The starting design is a 72-residue helical minibinder that rests its second and third helices, and the loop between them, against ribosomal RNA small subunit methyltransferase G from Psychromonas ingrahamii.

Target: MSLLENLQKLIDQTSLEVTDQQKQQLVQLVELLNKWNKAYNLTSVRDPEQMLVKHIMDSIVVSPYLIGERFIDVGTGPGLPGLPLAILNPDKQFVLLDSLGKRLRFIRQALLELGLKNVTAVQSRVEEYQPEHKFDVVLSRAFASLHDMLYWCKHLPHEEGHFLALKGQFPAQEIKELDKEFEFVESISLQVPTLEGERCLVKIKRI

Starting design: QGYVSMAYVVRRIAELLPPEAAADTIEEVEDYNYFRARGMMSEERAQESKAVILGNVSDPSLRRDLRRYLNQ

Computed backbone of the complex, before any changes:
């Protein structure tokens, strides 16, 4: 069964609306990641069919909850979740930030080959990054805790912006311990086809 | 015994890996240390990062020493 057929079966288990072109772009991303991974070891996931679940589906289930126009994916790695989300949302703008050169080289090649016009790749450490324009949404799954994410990323969103943390288990204790300048808005339980375990999205705003 | 320094692993990486792979691997180790110390790396990301770093190294002796370094 081809990667495209497998992707279609995974998408069919969701309510996501994904065009044929977008599905082709997602498969091309997996093929490119698999090719580069042989030379550069970008991810420990070696099987392209496992990349569909662990990288693609785990990313795109977030798409319905993206509210706003300008997004940053902090600690994007080889462009995850940022590249899959940018594919599904061509009218939204994404900055993909990571510190490692080989990851940025891969992301830039992916932008070229997939024809993505809505993504900017930035090589920087987050605390050193000074954007010209602040963001509507700060996305990340890279941080050890909500406190750490908020501490290191609070300069990134504009006043009306928010944070969107990708977590495994719901972080009830971390939410109770939020600094007074932040407010928990909601959590959303995410269902990732085939993937075992919990996934949730935690929305936090500045008060 | 068991303590492994950053200077040692950097030297061994530079000796045993091709130049581009050595530079990338050293950058990954530096990144791991920096982010780990600052809470900028979830446990899932830390395990992924260690697996990637160790996957760059085929020499058994260096892999053993690097594993020890990353886990201390």
């Amino acid at each position: 069964m081809s990667l495209l057929e497998n992707l279609q079966k995974l998408i069919d288990q969701t309510s996501l609306e994904v065009t044929d072109q977008q599905k082709q772009q997602l498969v091309q991303l997996v093929e490119l990641l698999n090719k580069w991974n042989k030379a550069y070891n970008l991810t420990s996931v070696r099987d392209p069919e496992q990349m569909l679940v662990k990288h693609i589906m785990d990313s795109i289930v977030v798409s319905p909850y993206l509210i706003g126009e300008r997004f940053i994916d902090v600690g994007t790695g080889p462009g995850l979740p940022g590249l899959p989300l940018a594919i599904l949302n061509p009218d939204k703008q994404f900055v993909l930030l990571d510190s490692l050169g080989k990851r940025l080289r891969f992301i830039r090649q992916a932008l070229l080959e997939l024809g993505l016009k809505n993504v900017t790749a930035v090589q920087s450490r987050v605390e050193e990054y000074q954007p010209e324009h602040k963001f509507d949404v700060v996305l990340s799954r890279a941080f050890a805790s909500l406190h750490d994410m908020l501490y290191w990323c609070k300069h990134l969103p504009h006043e009306e912006g928010h944070f969107l943390a990708l977590k495994g288990q719901f972080p009830a204790q971390e939410i109770k311990e939020l600094d007074k300048e932040f407010e928990f808005v909601e959590s959303i339980s995410l269902q990732v086809p085939t993937l075992e375990g919990e996934r949730c999205l935690v929305k936090i705003k500045r008060i | 015994q068991g303590y492994v320094s950053m200077a040692y692993v950097v030297r061994r990486i530079a000796e045993l890996l091709p130049p581009e792979a050595a530079a990338d691997t050293i950058e990954e180790v530096e990144d791991y240390n920096y982010f780990r110390a600052r809470g900028m790396m979830s446990e899932e990301r830390a395990q992924e990062s260690k697996a990637v770093i160790l996957g760059n190294v085929s020499d058994p002796s260096l892999r053993r020493d690097l594993r020890r370094y990353l886990n201390q």

Nothing here is measured: every structure and every effect on binding is a computed prediction. Each round mutates the current lead, initially the starting design.

Problem: In the binder, Glu30 has no steady partner, Tyr34 touches target Arg125 and Glu127, and Glu48 hydrogen-bonds to target Thr43 and Ser44. What does Glu30Asn/Tyr34Trp/Glu48Ser do?

Solution: It comes out far behind in the prediction, with no reliable placement. Lost hydrogen bonds may contribute, but no single mutation can be blamed.

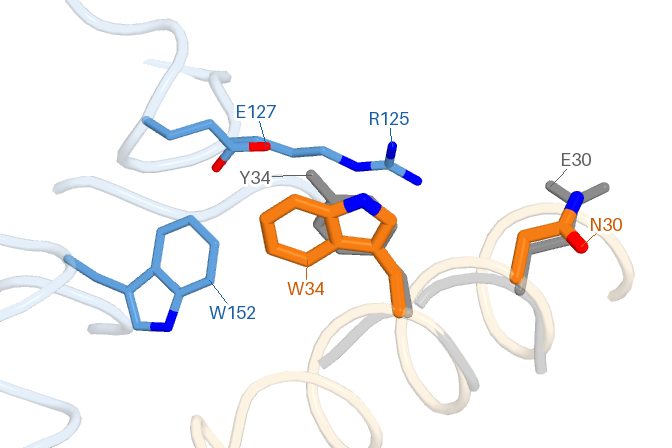
Tyr34Trp and Glu30Asn with target Arg125, Glu127 and Trp152 (old side chains gray, new orange, target blue). Each close-up shows one of several predicted models, with close polar atoms joined by dashes; some don't hold up in repeat predictions, and the text doesn't count them.

Problem: Binder Asp24 and Glu28 form salt bridges with target Arg105 and Lys102, while Asn56 hydrogen-bonds to target Asn41. How does Asp24Ile/Glu28Thr/Asn56Lys fare?

Solution: It falls far behind, and its position is uncertain. Removing acids and adding lysine probably suits this positive surface poorly.

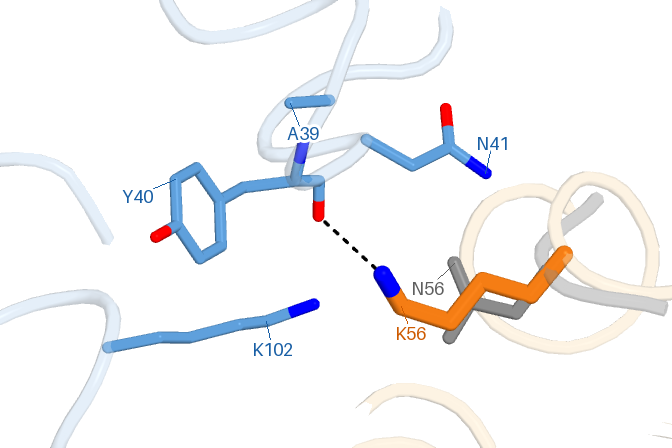
Asn56Lys with target Tyr40, Asn41 and Lys102.

Problem: Gly39, in the binder's loop, shares a backbone hydrogen bond with target Ala144. What about Gly39Lys?

Solution: The prediction puts it behind. Lysine only grazes target Ala144 and Asp148, and the bond disappears, perhaps because a side chain prevents close approach.

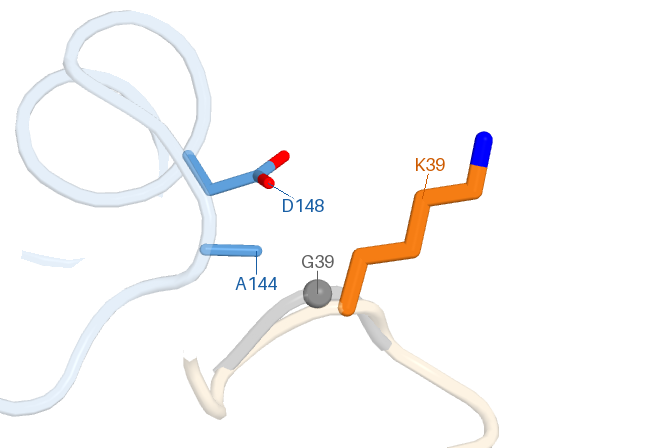
Gly39Lys with target Ala144 and Asp148.

Problem: Next along the loop, Met40 rests on target Phe143 and Trp152. What happens with Met40Gln?

Solution: It comes out ahead and becomes the current lead. Glutamine keeps both aromatic contacts and hydrogen-bonds to target Glu127. Its similar length and polar tip likely let it do both jobs.

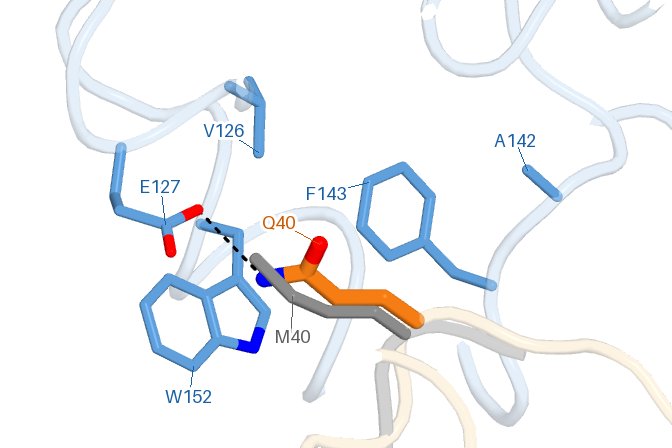
Met40Gln with target Glu127, Phe143 and Trp152.

Problem: Binder Leu16 has no steady target contact, Gln40 bonds to target Glu127, and Val52 lies against target Asn41, Thr43 and Ser44. Where does Leu16Arg/Gln40Met/Val52Ile land?

Solution: Slightly behind. Isoleucine keeps most of valine's contacts, while methionine gives up the Glu127 bond, a plausible cost that this combination cannot isolate.

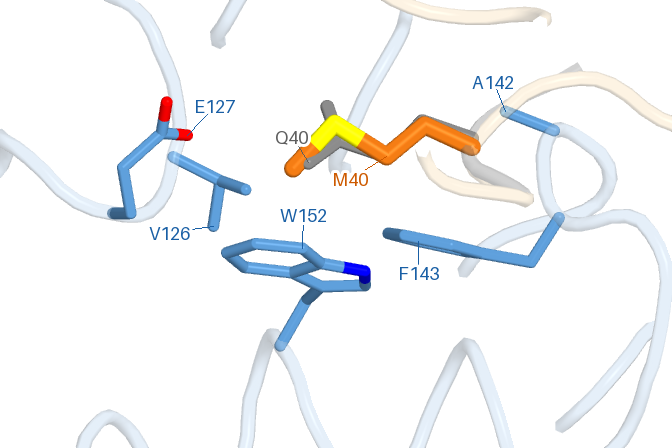
Gln40Met with target Glu127, Phe143 and Trp152.

Problem: Asp31, on the binder's second helix, hydrogen-bonds to target Ser99 and pairs with target Arg103. What does Asp31Ile bring?

Solution: The design drops far behind. Isoleucine leans on target Leu100, but that greasy contact apparently cannot replace the polar ones.

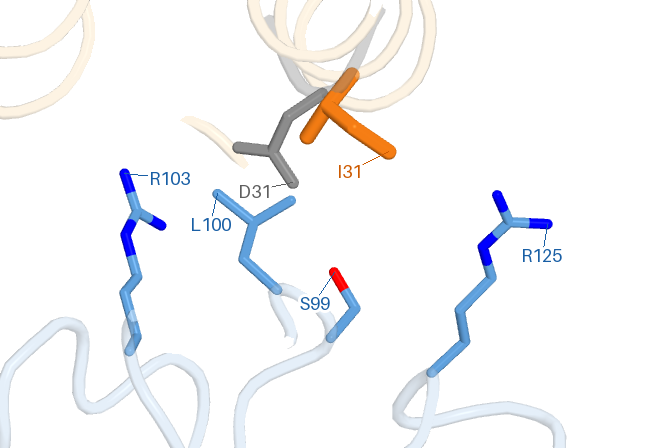
Asp31Ile with target Ser99, Leu100 and Arg103.

Problem: Arg63, on the binder's fourth helix, makes no lasting target contact. Does Arg63Lys matter?

Solution: The two come out about level, so the current lead stays. Lysine keeps the charge and is likewise off the interface.

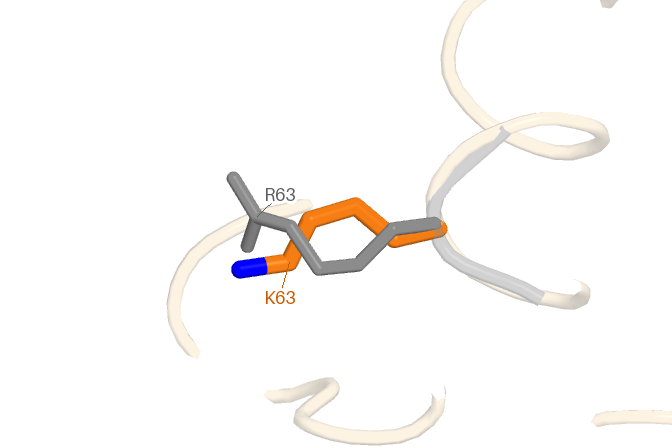
Arg63Lys, with no target residue near enough to draw.

Problem: Binder Gly39 still bonds to the backbone of target Ala144. How does Gly39Asn do?

Solution: It finishes far behind. Asparagine touches target Asp148 but, like lysine, loses the backbone bond. The loop may need glycine's small size or flexibility.

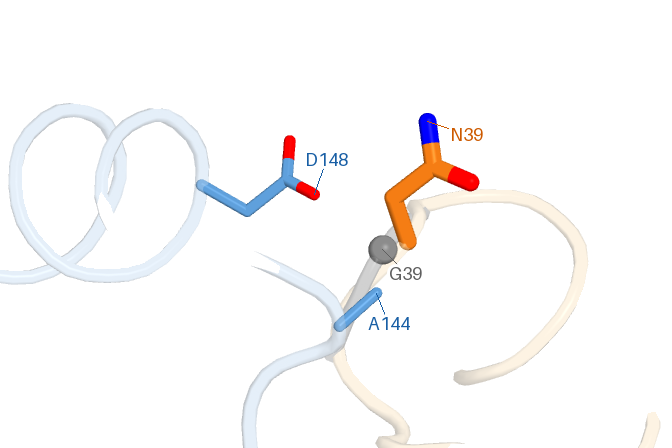
Gly39Asn with target Ala144 and Asp148.

Problem: Binder Gln40 contacts target Glu127, Phe143 and Trp152. What follows from Gln40Ile?

Solution: The prediction places it far behind. The aromatic contacts survive, but the Glu127 bond goes, as does one from binder Ser42 to the backbone of target Arg141. Isoleucine's branching may also distort the loop.

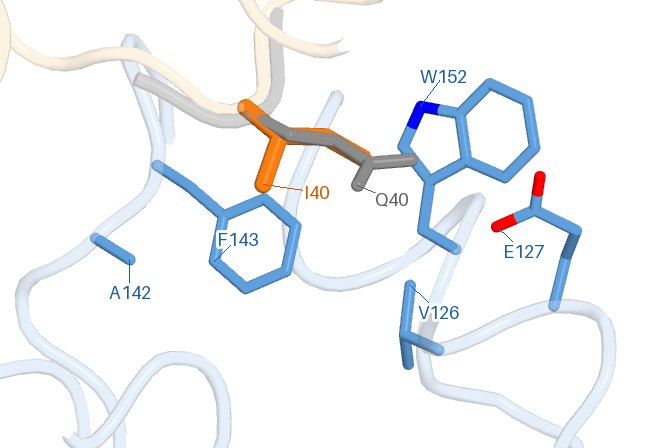
Gln40Ile with target Glu127, Phe143 and Trp152.

Problem: Tyr34, on the second helix, lies against target Arg125 and hydrogen-bonds to target Glu127. What about Tyr34Glu?

Solution: It comes out behind, despite a new salt bridge with Arg125. Binder positions 34 and 40 both lose their bonds to Glu127, suggesting that an acid is unwelcome beside that negative charge.

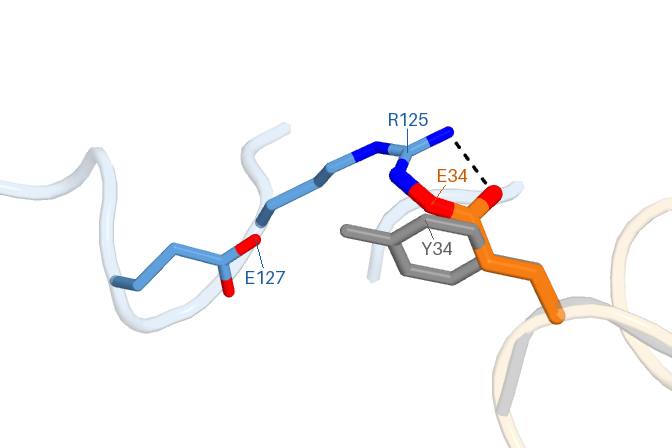
Tyr34Glu with target Arg125 and Glu127.

Problem: Binder Arg38 and Gln40 touch target Trp152, Gln40 also bonds to target Glu127, and Val52 sits against target Asn41. How does Arg38Gly/Gln40Val/Val52Leu compare?

Solution: It trails far behind, with no dependable docking position. Lost contacts around Trp152 could be responsible, though the mutations' effects cannot be separated.

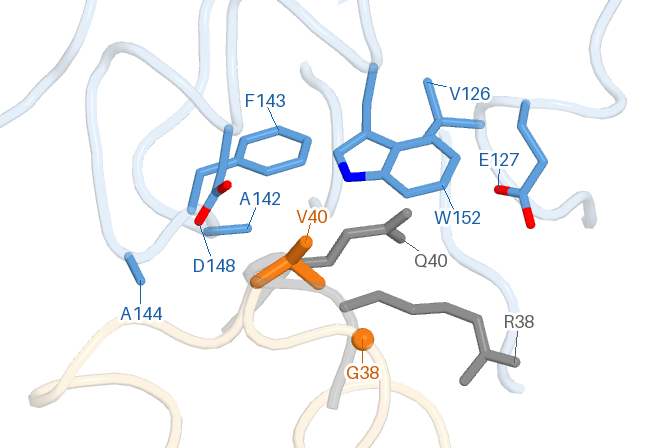
Gln40Val and Arg38Gly with target Glu127, Phe143 and Trp152.

Problem: Glu27, on the second helix, rests on target Leu100. What does Glu27Phe change?

Solution: The design lands far behind. It docks differently, with phenylalanine against the target loop from Asn41 to Ser44. An exposed aromatic ring may favor a competing arrangement.

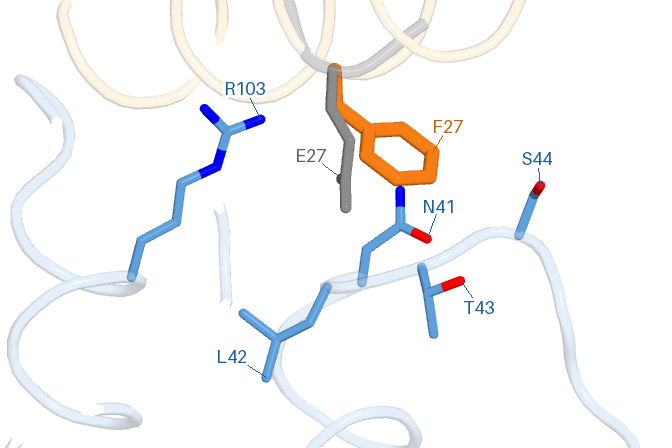
Glu27Phe with target Asn41 to Ser44, the old binder overlaid on the new pose.

Problem: Binder Glu28 pairs with target Lys102 and Arg103, while binder Met41 and Arg45 bond to the target backbone at Ala142 and Gly75. Where does Glu28Val/Met41Trp/Arg45Asn end up?

Solution: Far behind in the prediction. Tryptophan keeps the backbone bond, but valine and asparagine scarcely reach the target. The missing salt bridges are one possible cause.

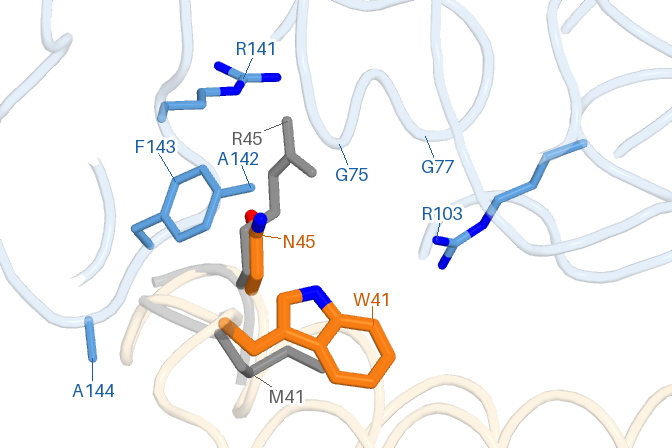
Met41Trp and Arg45Asn with target Gly75, Arg141 and Ala142.

Problem: Arg45, on the third helix, bonds to target Gly75 and sits near the positive target Arg141. What does Arg45Tyr do?

Solution: It draws about level and is not kept. Tyrosine retains the bond and lies against target Arg141 and Ala142. Salt bridges lost at target Arg103 may offset any relief from repulsion.

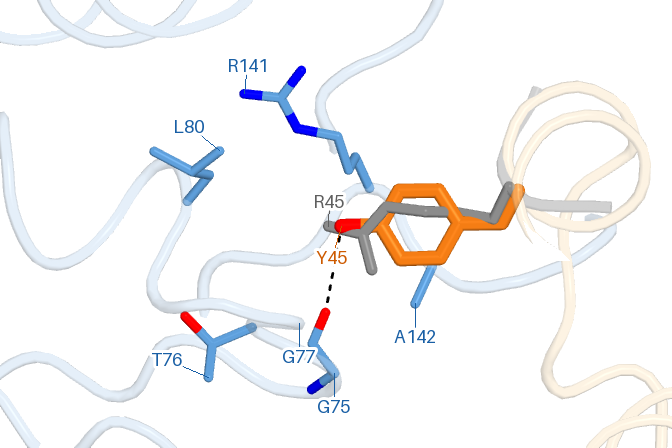
Arg45Tyr with target Gly75, Arg141 and Ala142.

Problem: Tyr8 and Arg12, on the binder's first helix, lack steady target contacts, while Phe35, on the second, touches target Ser99 and Arg125. How does Tyr8Asp/Arg12Gln/Phe35Lys fare?

Solution: It comes out far ahead and becomes the current lead. Lysine forms a salt bridge with target Asp98 and a hydrogen bond with Ser99, despite nearby target Arg103 and Arg125. These bonds may explain the gain, but the other mutations, though still off the interface, could contribute.

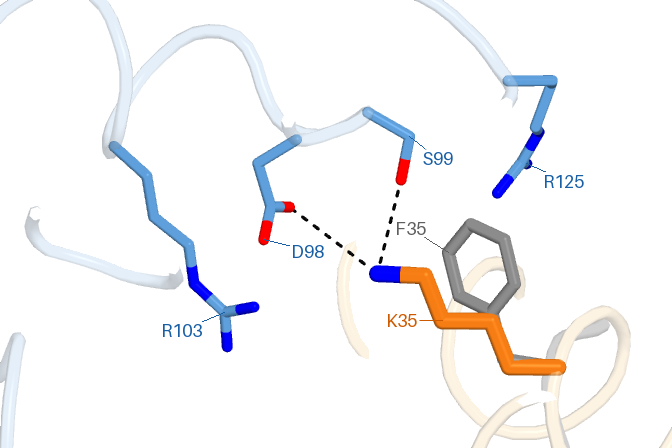
Phe35Lys with target Asp98, Ser99, Arg103 and Arg125.

Problem: Binder Arg45 now rests on target Arg141 and Ala142, still bonded to target Gly75. What happens with Arg45Gln?

Solution: It edges slightly ahead and is carried forward. Glutamine loses the bond and only brushes Arg141 and Ala142. Less repulsion may help, but tyrosine removes the charge too without a gain, so the explanation is incomplete.

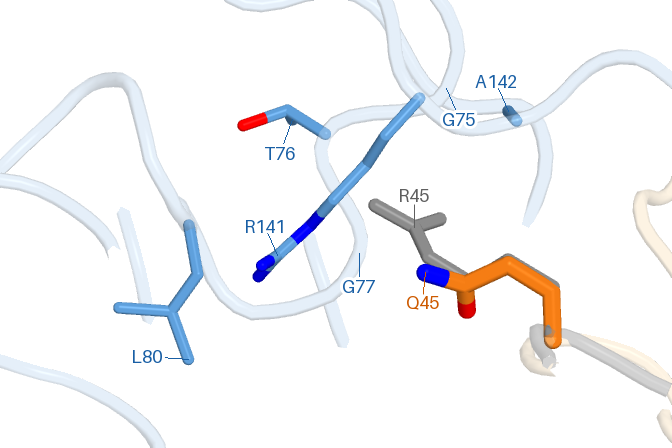
Arg45Gln with target Gly75, Arg141 and Ala142.

Problem: In the binder, Lys35 bonds to target Asp98 and Ser99, Ala51 grazes target Ser44, and Asn56 bonds to target Asn41. What about Lys35Ser/Ala51Asp/Asn56Tyr?

Solution: The prediction is about even, and the current lead stays. Serine hydrogen-bonds to target Arg125, aspartate still only grazes Ser44, and tyrosine rests on Asn41 while bonding to target Lys102 and the Tyr40 backbone. Either new contacts compensate, or the Asp98 salt bridge matters less than it seems.

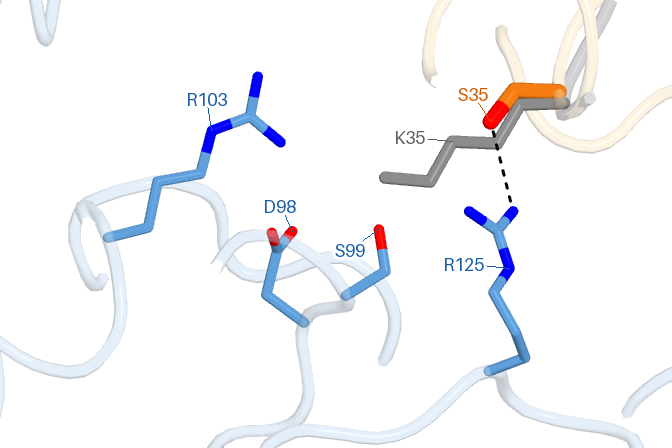
Lys35Ser with target Asp98, Ser99 and Arg125.

The best design overall carries Tyr8Asp/Arg12Gln/Phe35Lys/Met40Gln/Arg45Gln. It comes out far ahead of the start, with a confidently predicted interface.

Final design: QGYVSMADVVRQIAELLPPEAAADTIEEVEDYNYKRARGQMSEEQAQESKAVILGNVSDPSLRRDLRRYLNQ

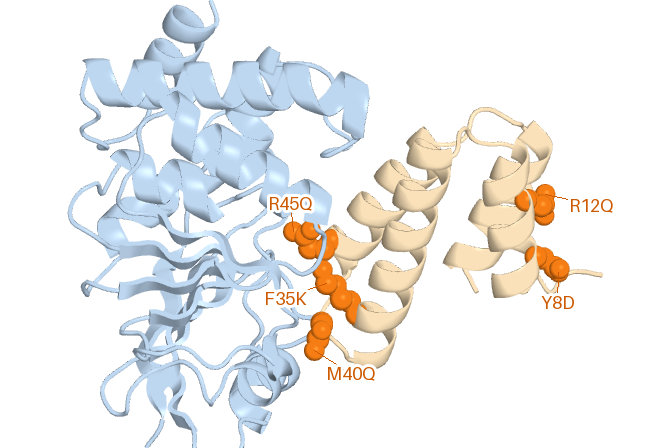
The final complex, with the target pale blue, the binder pale orange and the changed side chains as orange spheres.

The predictions favor a binder whose loop lies backbone to backbone with target Ala142 and Ala144. That loop does best with glycine at 39 and glutamine at 40, which reaches target Glu127 while touching Phe143 and Trp152.

On the binder's second helix, they favor aspartate at 31 by target Ser99 and tyrosine at 34 by target Arg125 and Glu127. Support for binder Glu28, Lys35 and Arg38 comes only from combined mutations, as does support for Glu48, Val52 and Asn56 along the target's Asn41 to Ser44 loop. Binder position 45 accepts neutral glutamine or tyrosine.

The changes to avoid, by these predictions, are a larger residue at 39, an acid at 34, and hydrophobic replacements for the polar side chains at 27, 31 and 40.